# A helical minibinder against a Microbulbifer STAS/SEC14 protein

The target, a STAS/SEC14 domain-containing protein from Microbulbifer: MSFQIRYDSQNRVVRMLLYGEATYANRVEAVRQLVAKYGHLQPLRVFADVRRVSKMSMTLEEQQRYGVYLGQIPALYGARVAILNRAELNTTAVMRNKARDGGLVLHSFLTERAAMKWLTSAAEVPS

The starting binder: MEDLSPEEQRRYLRYLRRRIRRLYRIAKSPGFTAKDYRRAYRQFQEAKRLFRRALKFDGDLTPLLEGLEEVDAPLLEFKHRMEKEEKEEEEQ

Computed backbone of the complex, before any changes:
Amino acid sequence: MSFQIRYDSQNRVVRMLLYGEATYANRVEAVRQLVAKYGHLQPLRVFADVRRVSKMSMTLEEQQRYGVYLGQIPALYGARVAILNRAELNTTAVMRNKARDGGLVLHSFLTERAAMKWLTSAAEVPS
Amino acid sequence: MEDLSPEEQRRYLRYLRRRIRRLYRIAKSPGFTAKDYRRAYRQFQEAKRLFRRALKFDGDLTPLLEGLEEVDAPLLEFKHRMEKEEKEEEEQ
Repeated sequence: MSFQIRYDSQNRVVRMLLYGEATYANRVEAVRQLVAKYGHLQPLRVFADVRRVSKMSMTLEEQQRYGVYLGQIPALYGARVAILNRAELNTTAVMRNKARDGGLVLHSFLTERAAMKWLTSAAEVPS
Repeated sequence: MEDLSPEEQRRYLRYLRRRIRRLYRIAKSPGFTAKDYRRAYRQFQEAKRLFRRALKFDGDLTPLLEGLEEVDAPLLEFKHRMEKEEKEEEEQ
């Protein structure tokens, strides 16, 4: 077991806890389950806590492929994804940059408070 | 045990932010070479060390964290390209 997904109805945020060994297979499966269960939400707001990931087993090519895949998922168009990291800097920068290249709105945070503040901010953005 | 004043902390963070931005420009520059990579990698390790010291400071360090991640990605991709090119040359 490498992930858990639940809906936080109070904040209207999908919470993902990712832990243990990170592999291409379990990352794809986590996204498939996210999309299957919550892909219809508008807006889709995702809080992904990766602080308990103990091993990164994704090659650089797999990270690139996963990032491209994320950017091609229609259910994630218009979504916000907040990643809660440890201060030690983990090795997901390549996959996040590739997802951002595909248009996914994704940011890294050091505290749950900062991540949730961003995710729950008003959808309307002054321009 | 050294405690920086709020003003000293702000100066430190400004300095660190400028270093990270410079590294990003270098890592993304046209003509980036293996020699550039070795120099940039050392500077990136130092920037990470400075960031870890700043974790005790007041304020939101998220922009610095993201800046470091934006430097890390192109450096990893360049390293991977060098390794792949060396492997292909060995096969000739």

The site on the target combines helical residues (L60, E61, Q64 and the stretch from A93 to R100), strand residues (N85, H107, S108, F109) and loop residues such as A87, L89 and L110. The binder lays helix 3 across this surface, with helix 2 alongside.

All structures and binding effects here are computed predictions, not measurements. Each round mutates the incumbent, the best design so far, and its mutations are kept only if the variant takes that place.

## Helix 2 and the length of helix 3

True or false: R52F+T62S binds the target less tightly than the starting design. False; it is predicted to bind far more tightly. On helix 2, R52 has no lasting contact, whereas F52 rests against target A87 and E88. On helix 3, S62 keeps the threonine's contact with target F109 and adds a hydrogen bond to the backbone of L110. Either could explain the gain, and both enter the incumbent.

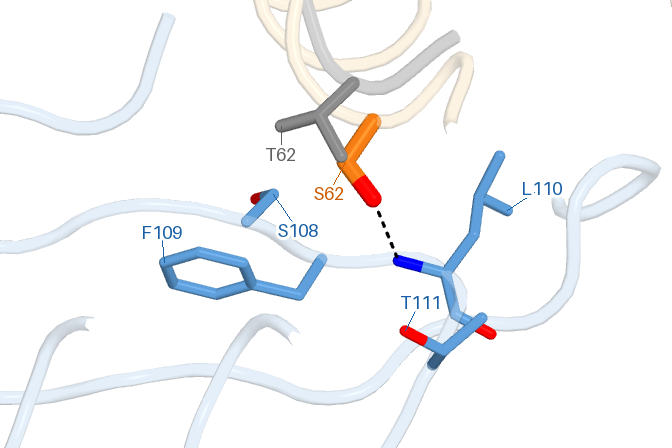
T62S beside target S108, F109, L110 and T111, with the old side chain in gray, the new one in orange and target residues in blue. Throughout, dashed lines are the polar contacts of just the one model drawn; a bond that most other predictions lack is treated as absent in the text.

Is E69A+E77Q a weaker or stronger partner for the target? Much weaker, the model suggests, and it finds no reliable placement. Binder E69 hydrogen-bonds to target N85 and S108 and forms a salt bridge with R96, while binder E77 pairs with target K98. Removing both negative charges from helix 3 probably leaves those basic residues without partners.

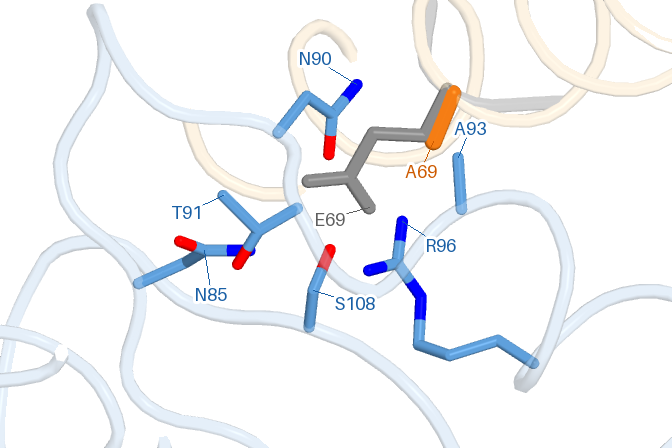
E69A with target N85, A93, R96 and S108.

Assuming H80D were built, would it beat the incumbent at binding? Probably not; it is predicted to fall far short. Both side chains, late in helix 3, touch target L60, but binder contacts with target E88, V94 and N97 disappear. A short acid may cover leucine poorly and sit uneasily near target E61.

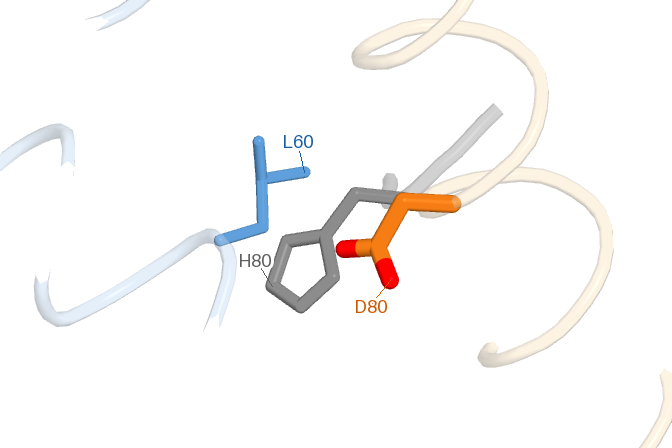
H80D next to target L60.

True or false: A73E binds less tightly than the incumbent. True, and by a wide predicted margin. The binder's small A73 nestles against target A93, V94 and N97. Glutamate holds no contact there, and the binder adopts a different pose. The likely lesson is that helix 3 lies too close to the target here to admit a long, charged side chain.

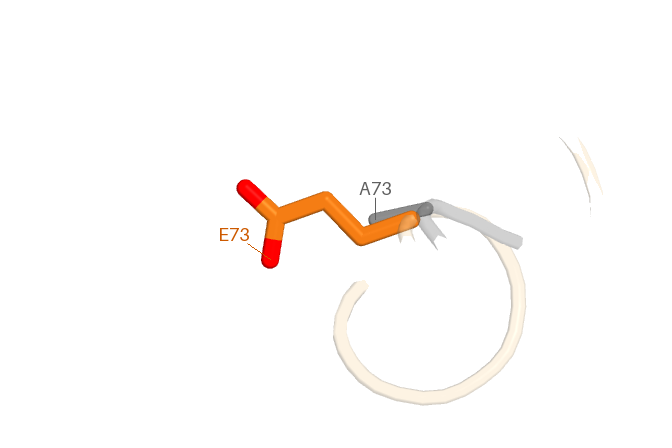
A73E, with the old binder laid onto the new pose and no target residue close enough to draw.

Is L76Q+E77Y a weaker or stronger partner? Far weaker, in the prediction. Binder Q76 still touches target V94, but offers a polar amide where leucine offers hydrocarbon. Y77 reaches target L60 and hydrogen-bonds to N97, yet gives up the glutamate's hydrogen bond to Q64 and salt bridge with K98. The new contacts evidently do not compensate.

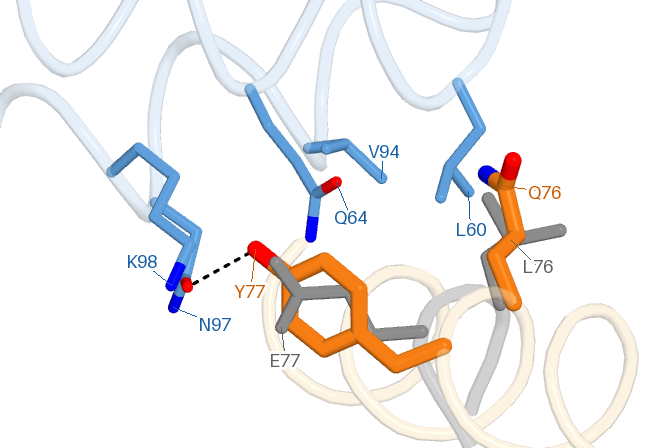
L76Q+E77Y among target L60, Q64, V94, N97 and K98.

## The target's loop and arginines

If F52Y+E70K were made, would it outdo the incumbent? Most likely, yes; predicted binding improves. Binder Y52 leaves target A87, stays against E88 and hydrogen-bonds to the backbone of L89, plausibly through its new hydroxyl. On helix 3, K70 lies against target R100, which E70 only grazes. Binder E66 also settles against R100, and E69 gains a salt bridge with it. Both mutations are kept, their separate contributions unknown.

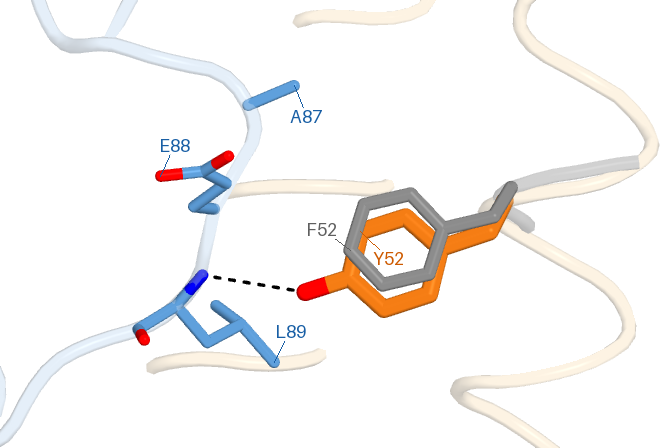
F52Y at target A87, E88 and L89.

True or false: S62E+E69Q binds less tightly than the incumbent. True; the predicted loss is large, with no trustworthy pose. Glutamine resembles binder E69 in shape but cannot form its salt bridges with target R96 and R100. Meanwhile, a larger acid replaces the serine beside target F109 and L110. Lost charge or crowding could be responsible.

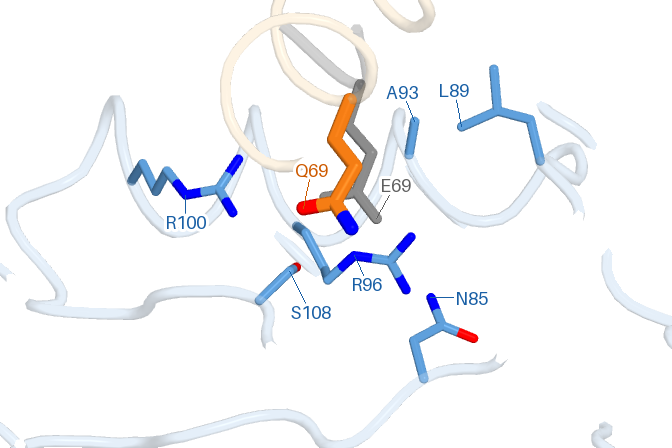
E69Q in the variant laid onto the earlier design's pose, with target N85, R96, R100 and S108.

Does Y52R+E69F make a weaker or stronger partner? Weaker, the computation indicates. Binder R52 loses the tyrosine's hold on the target loop. F69 spreads over target N85, L89, A93, R96 and S108, but without salt bridges, and binder E66 lets go of target H107. The ring's broad contact may partly offset the missing charge.

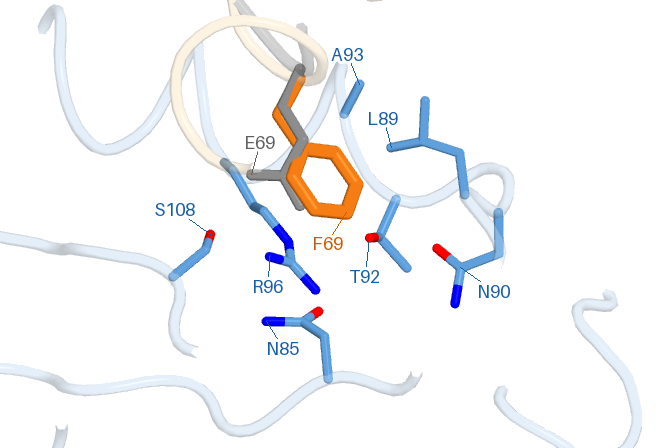
E69F surrounded by target N85, L89, A93, R96 and S108.

Would F44W+L65I, once built, beat the incumbent? Probably not; modelled binding is much poorer. Position 44, on helix 2, merely brushes the target with either ring. On helix 3, I65 keeps target L110 but trades L89 for A87 and S108, while binder Y52 loses its loop contacts. Isoleucine branches close to the backbone and may fit this spot awkwardly.

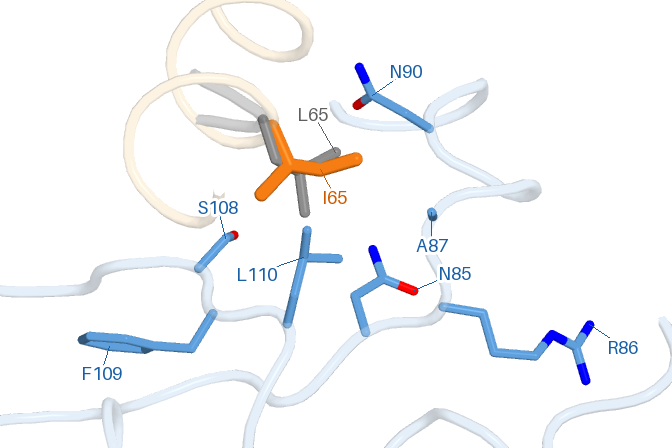
L65I near target N85, A87, S108 and L110.

True or false: E66L+A73T binds less tightly than the incumbent. True, far less tightly in the model. Binder E66 forms a salt bridge with target R100 and hydrogen bonds to H107 and the backbone of S108; leucine merely touches R100. T73 gains a hydrogen bond to target N97 but loses A93, and binder S62 detaches. Extra bulk at 73 may compound the lost polar bonds.

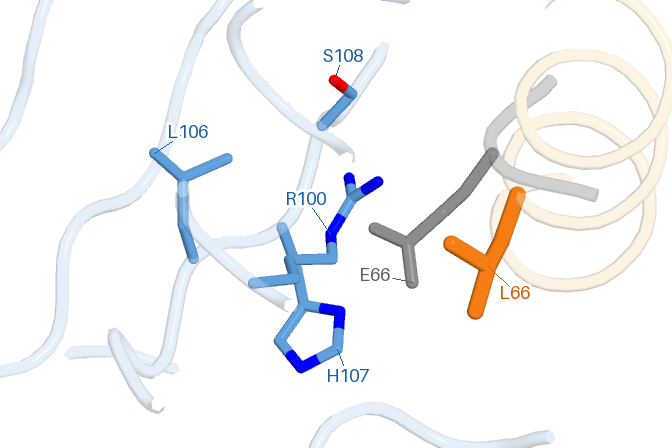
E66L facing target R100, H107 and S108.

## Around target L89

Is F44I a weaker or stronger partner? Apparently neither; predicted binding is about the same, and the incumbent stays. Binder F44 only skims target L89, and isoleucine makes no lasting contact. The hydrogen bond from binder E69 to target N85 also goes, which suggests it is dispensable.

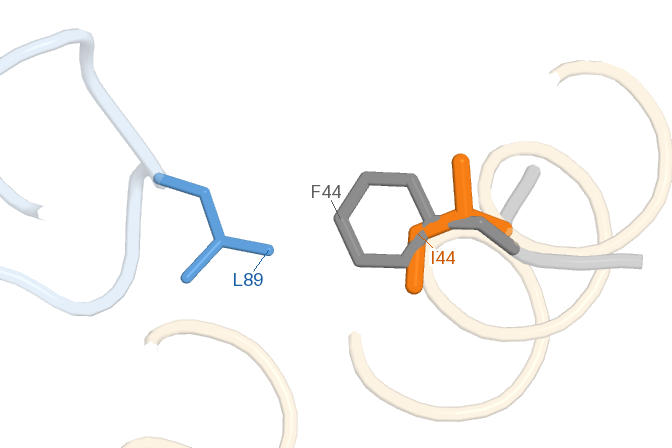
F44I near target L89.

Assuming D72F+E77D were built, would it bind better than the incumbent? Probably not; the two are predicted to be even, so neither mutation is kept. On helix 3, F72 meets target L89 and N90, where aspartate makes hardly any contact. The shorter D77 retains the hydrogen bond to target Q64 but loses V94 and K98. A gain may cancel a loss, or both may matter little.

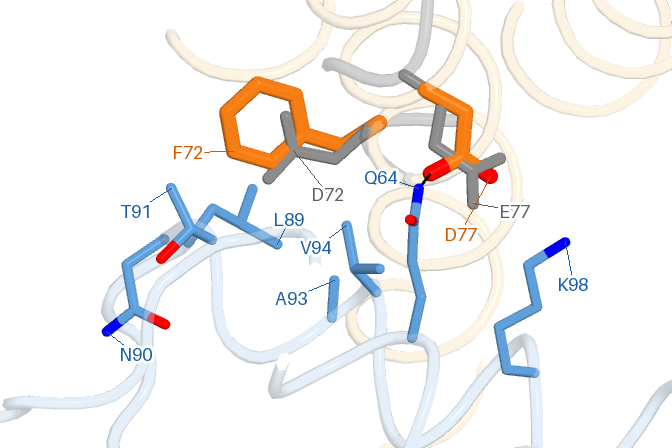
D72F+E77D with target Q64, L89, N90, V94 and K98.

True or false: L65F binds less tightly than the incumbent. False; it is computed to bind more tightly, and becomes the incumbent. Binder F65 keeps the leucine's contacts with target L89 and L110 and extends to N85, A87 and S108. The broad ring seems to fill the space between loop and strand more completely. Binder Y52 slips off target E88, but this lone mutation still pays.

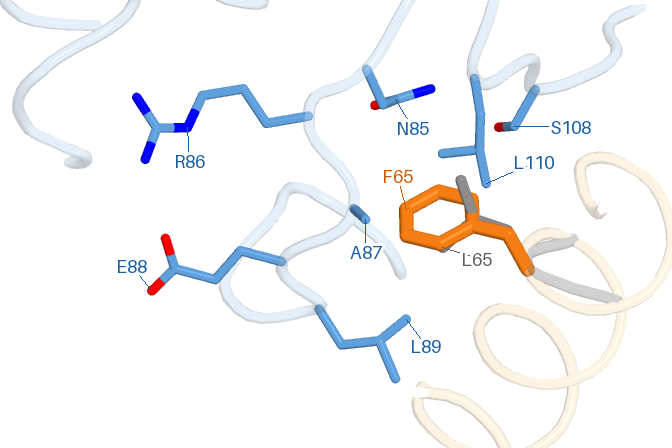
L65F among target N85, A87, L89, S108 and L110.

Is K48M+E66L a weaker or stronger partner? Weaker, by the model's account. On helix 2, methionine touches target L89 just as lysine does. Binder L66 rests on target H107 but has none of the glutamate's hydrogen bonds or its salt bridge with R100. Their loss is the likelier cause, though the pairing prevents proof.

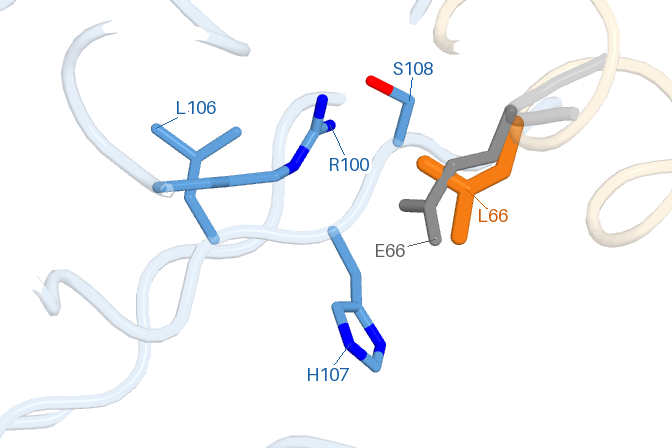
E66L beside target R100, H107 and S108.

If K48R+L68A were built, would it overtake the incumbent? Probably not; predicted binding drops sharply, and no dependable pose emerges. In the incumbent, K48 on helix 2 and L68 on helix 3 both flank target L89. Alanine removes much of that nonpolar cover and may also loosen the binder's own helix packing. Arginine's share is unknown.

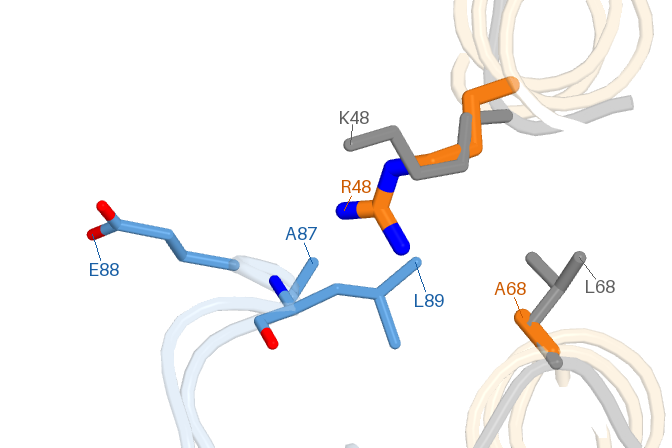
K48R+L68A in the variant laid onto the earlier design's pose, with target A87, E88 and L89.

## The acidic side chains and their surroundings

True or false: D60W+E77L binds less tightly than the incumbent. True, according to the prediction. In a binder loop, D60 scarcely reaches the target, whereas W60 meets F109, A114 and the terminal S127. L77 still touches target Q64 and V94 but cannot hydrogen-bond to Q64 or pair with K98. Binder K84 also loses its salt bridge with target E61. The added surface seems not to repay these polar losses.

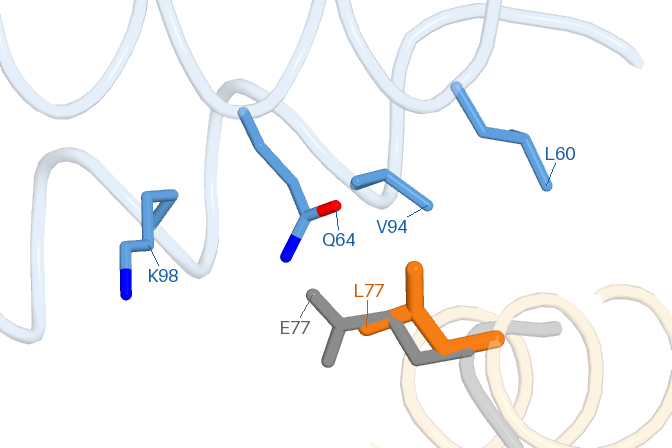
E77L with target L60, Q64, V94 and K98.

Is L55Q+E66V a weaker or stronger partner? It is expected to be much weaker. On helix 2, Q55 keeps the leucine's contact with target A87, though with a more polar group. Binder V66 touches only target S108, abandoning R100 and H107, and binder K70 and E77 lose R100 and K98 respectively. Again, a nonpolar residue at 66 seems a poor match for polar partners.

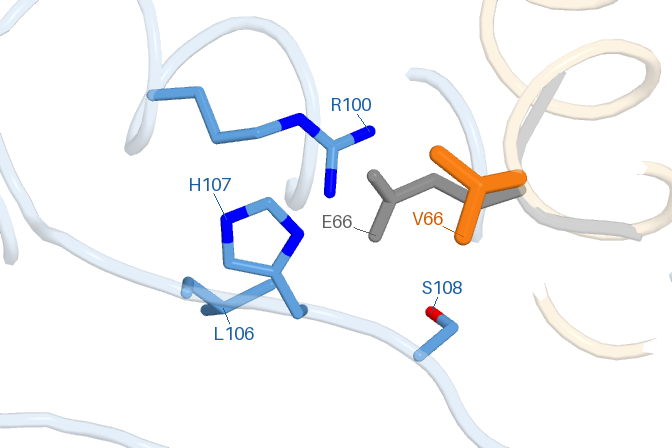
E66V near target R100, H107 and S108.

Would E69N+A73M beat the incumbent if it were made? Probably not; it trails far behind in the model. Binder N69, shorter and neutral, touches only target A93, losing both arginines and S108. M73 keeps target V94 and N97 but leaves A93. Charge and close fit are disturbed together, so neither can take all the blame.

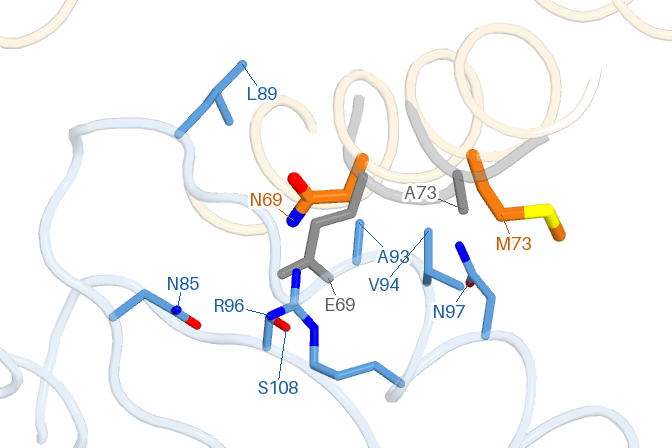
E69N+A73M with target A93, V94, R96, N97 and S108.

True or false: F51H+E69Q binds less tightly than the incumbent. True; predicted binding is far weaker, and the binder cannot be placed with confidence. On helix 2, polar histidine replaces a ring that lies against target L110. Glutamine once more removes the charge facing target R96 and R100. Every replacement of binder E69 accompanies a loss, though none is tested alone.

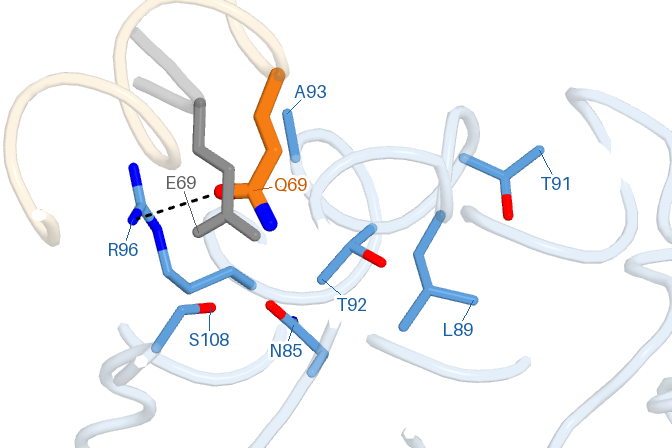
E69Q with target N85, A93, R96 and S108.

## The whole interface

The best design carries R52Y+T62S+L65F+E70K. It has a confidently modelled interface and is predicted to bind far better than the start.

Its sequence: MEDLSPEEQRRYLRYLRRRIRRLYRIAKSPGFTAKDYRRAYRQFQEAKRLFYRALKFDGDLSPLFEGLEKVDAPLLEFKHRMEKEEKEEEEQ

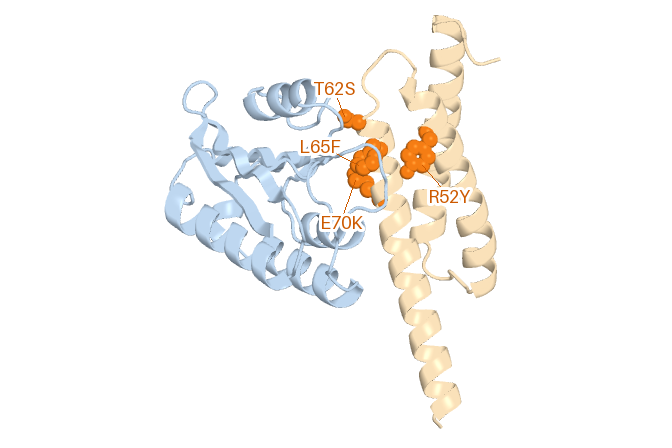
The final complex, with the target in pale blue, the binder in pale orange and side chains that differ from the start as orange spheres.

So what does this target want? The predictions favor glutamates at binder positions 66 and 69, facing target R96, R100, H107 and S108, with an acid at 77 near Q64. They favor phenylalanine at 65, between target L89 and L110, and alanine at 73, close against A93 and V94. Histidine at 80 does much better than aspartate.

With less certainty, because the mutations come in pairs, they favor tyrosine at 52 and serine at 62 for backbone hydrogen bonds, lysine at 70, and nonpolar side chains at 51, 55, 68 and 76. Position 44 appears tolerant. They argue against neutralizing the acids, enlarging 73, or trading well-placed polar bonds for contact area alone.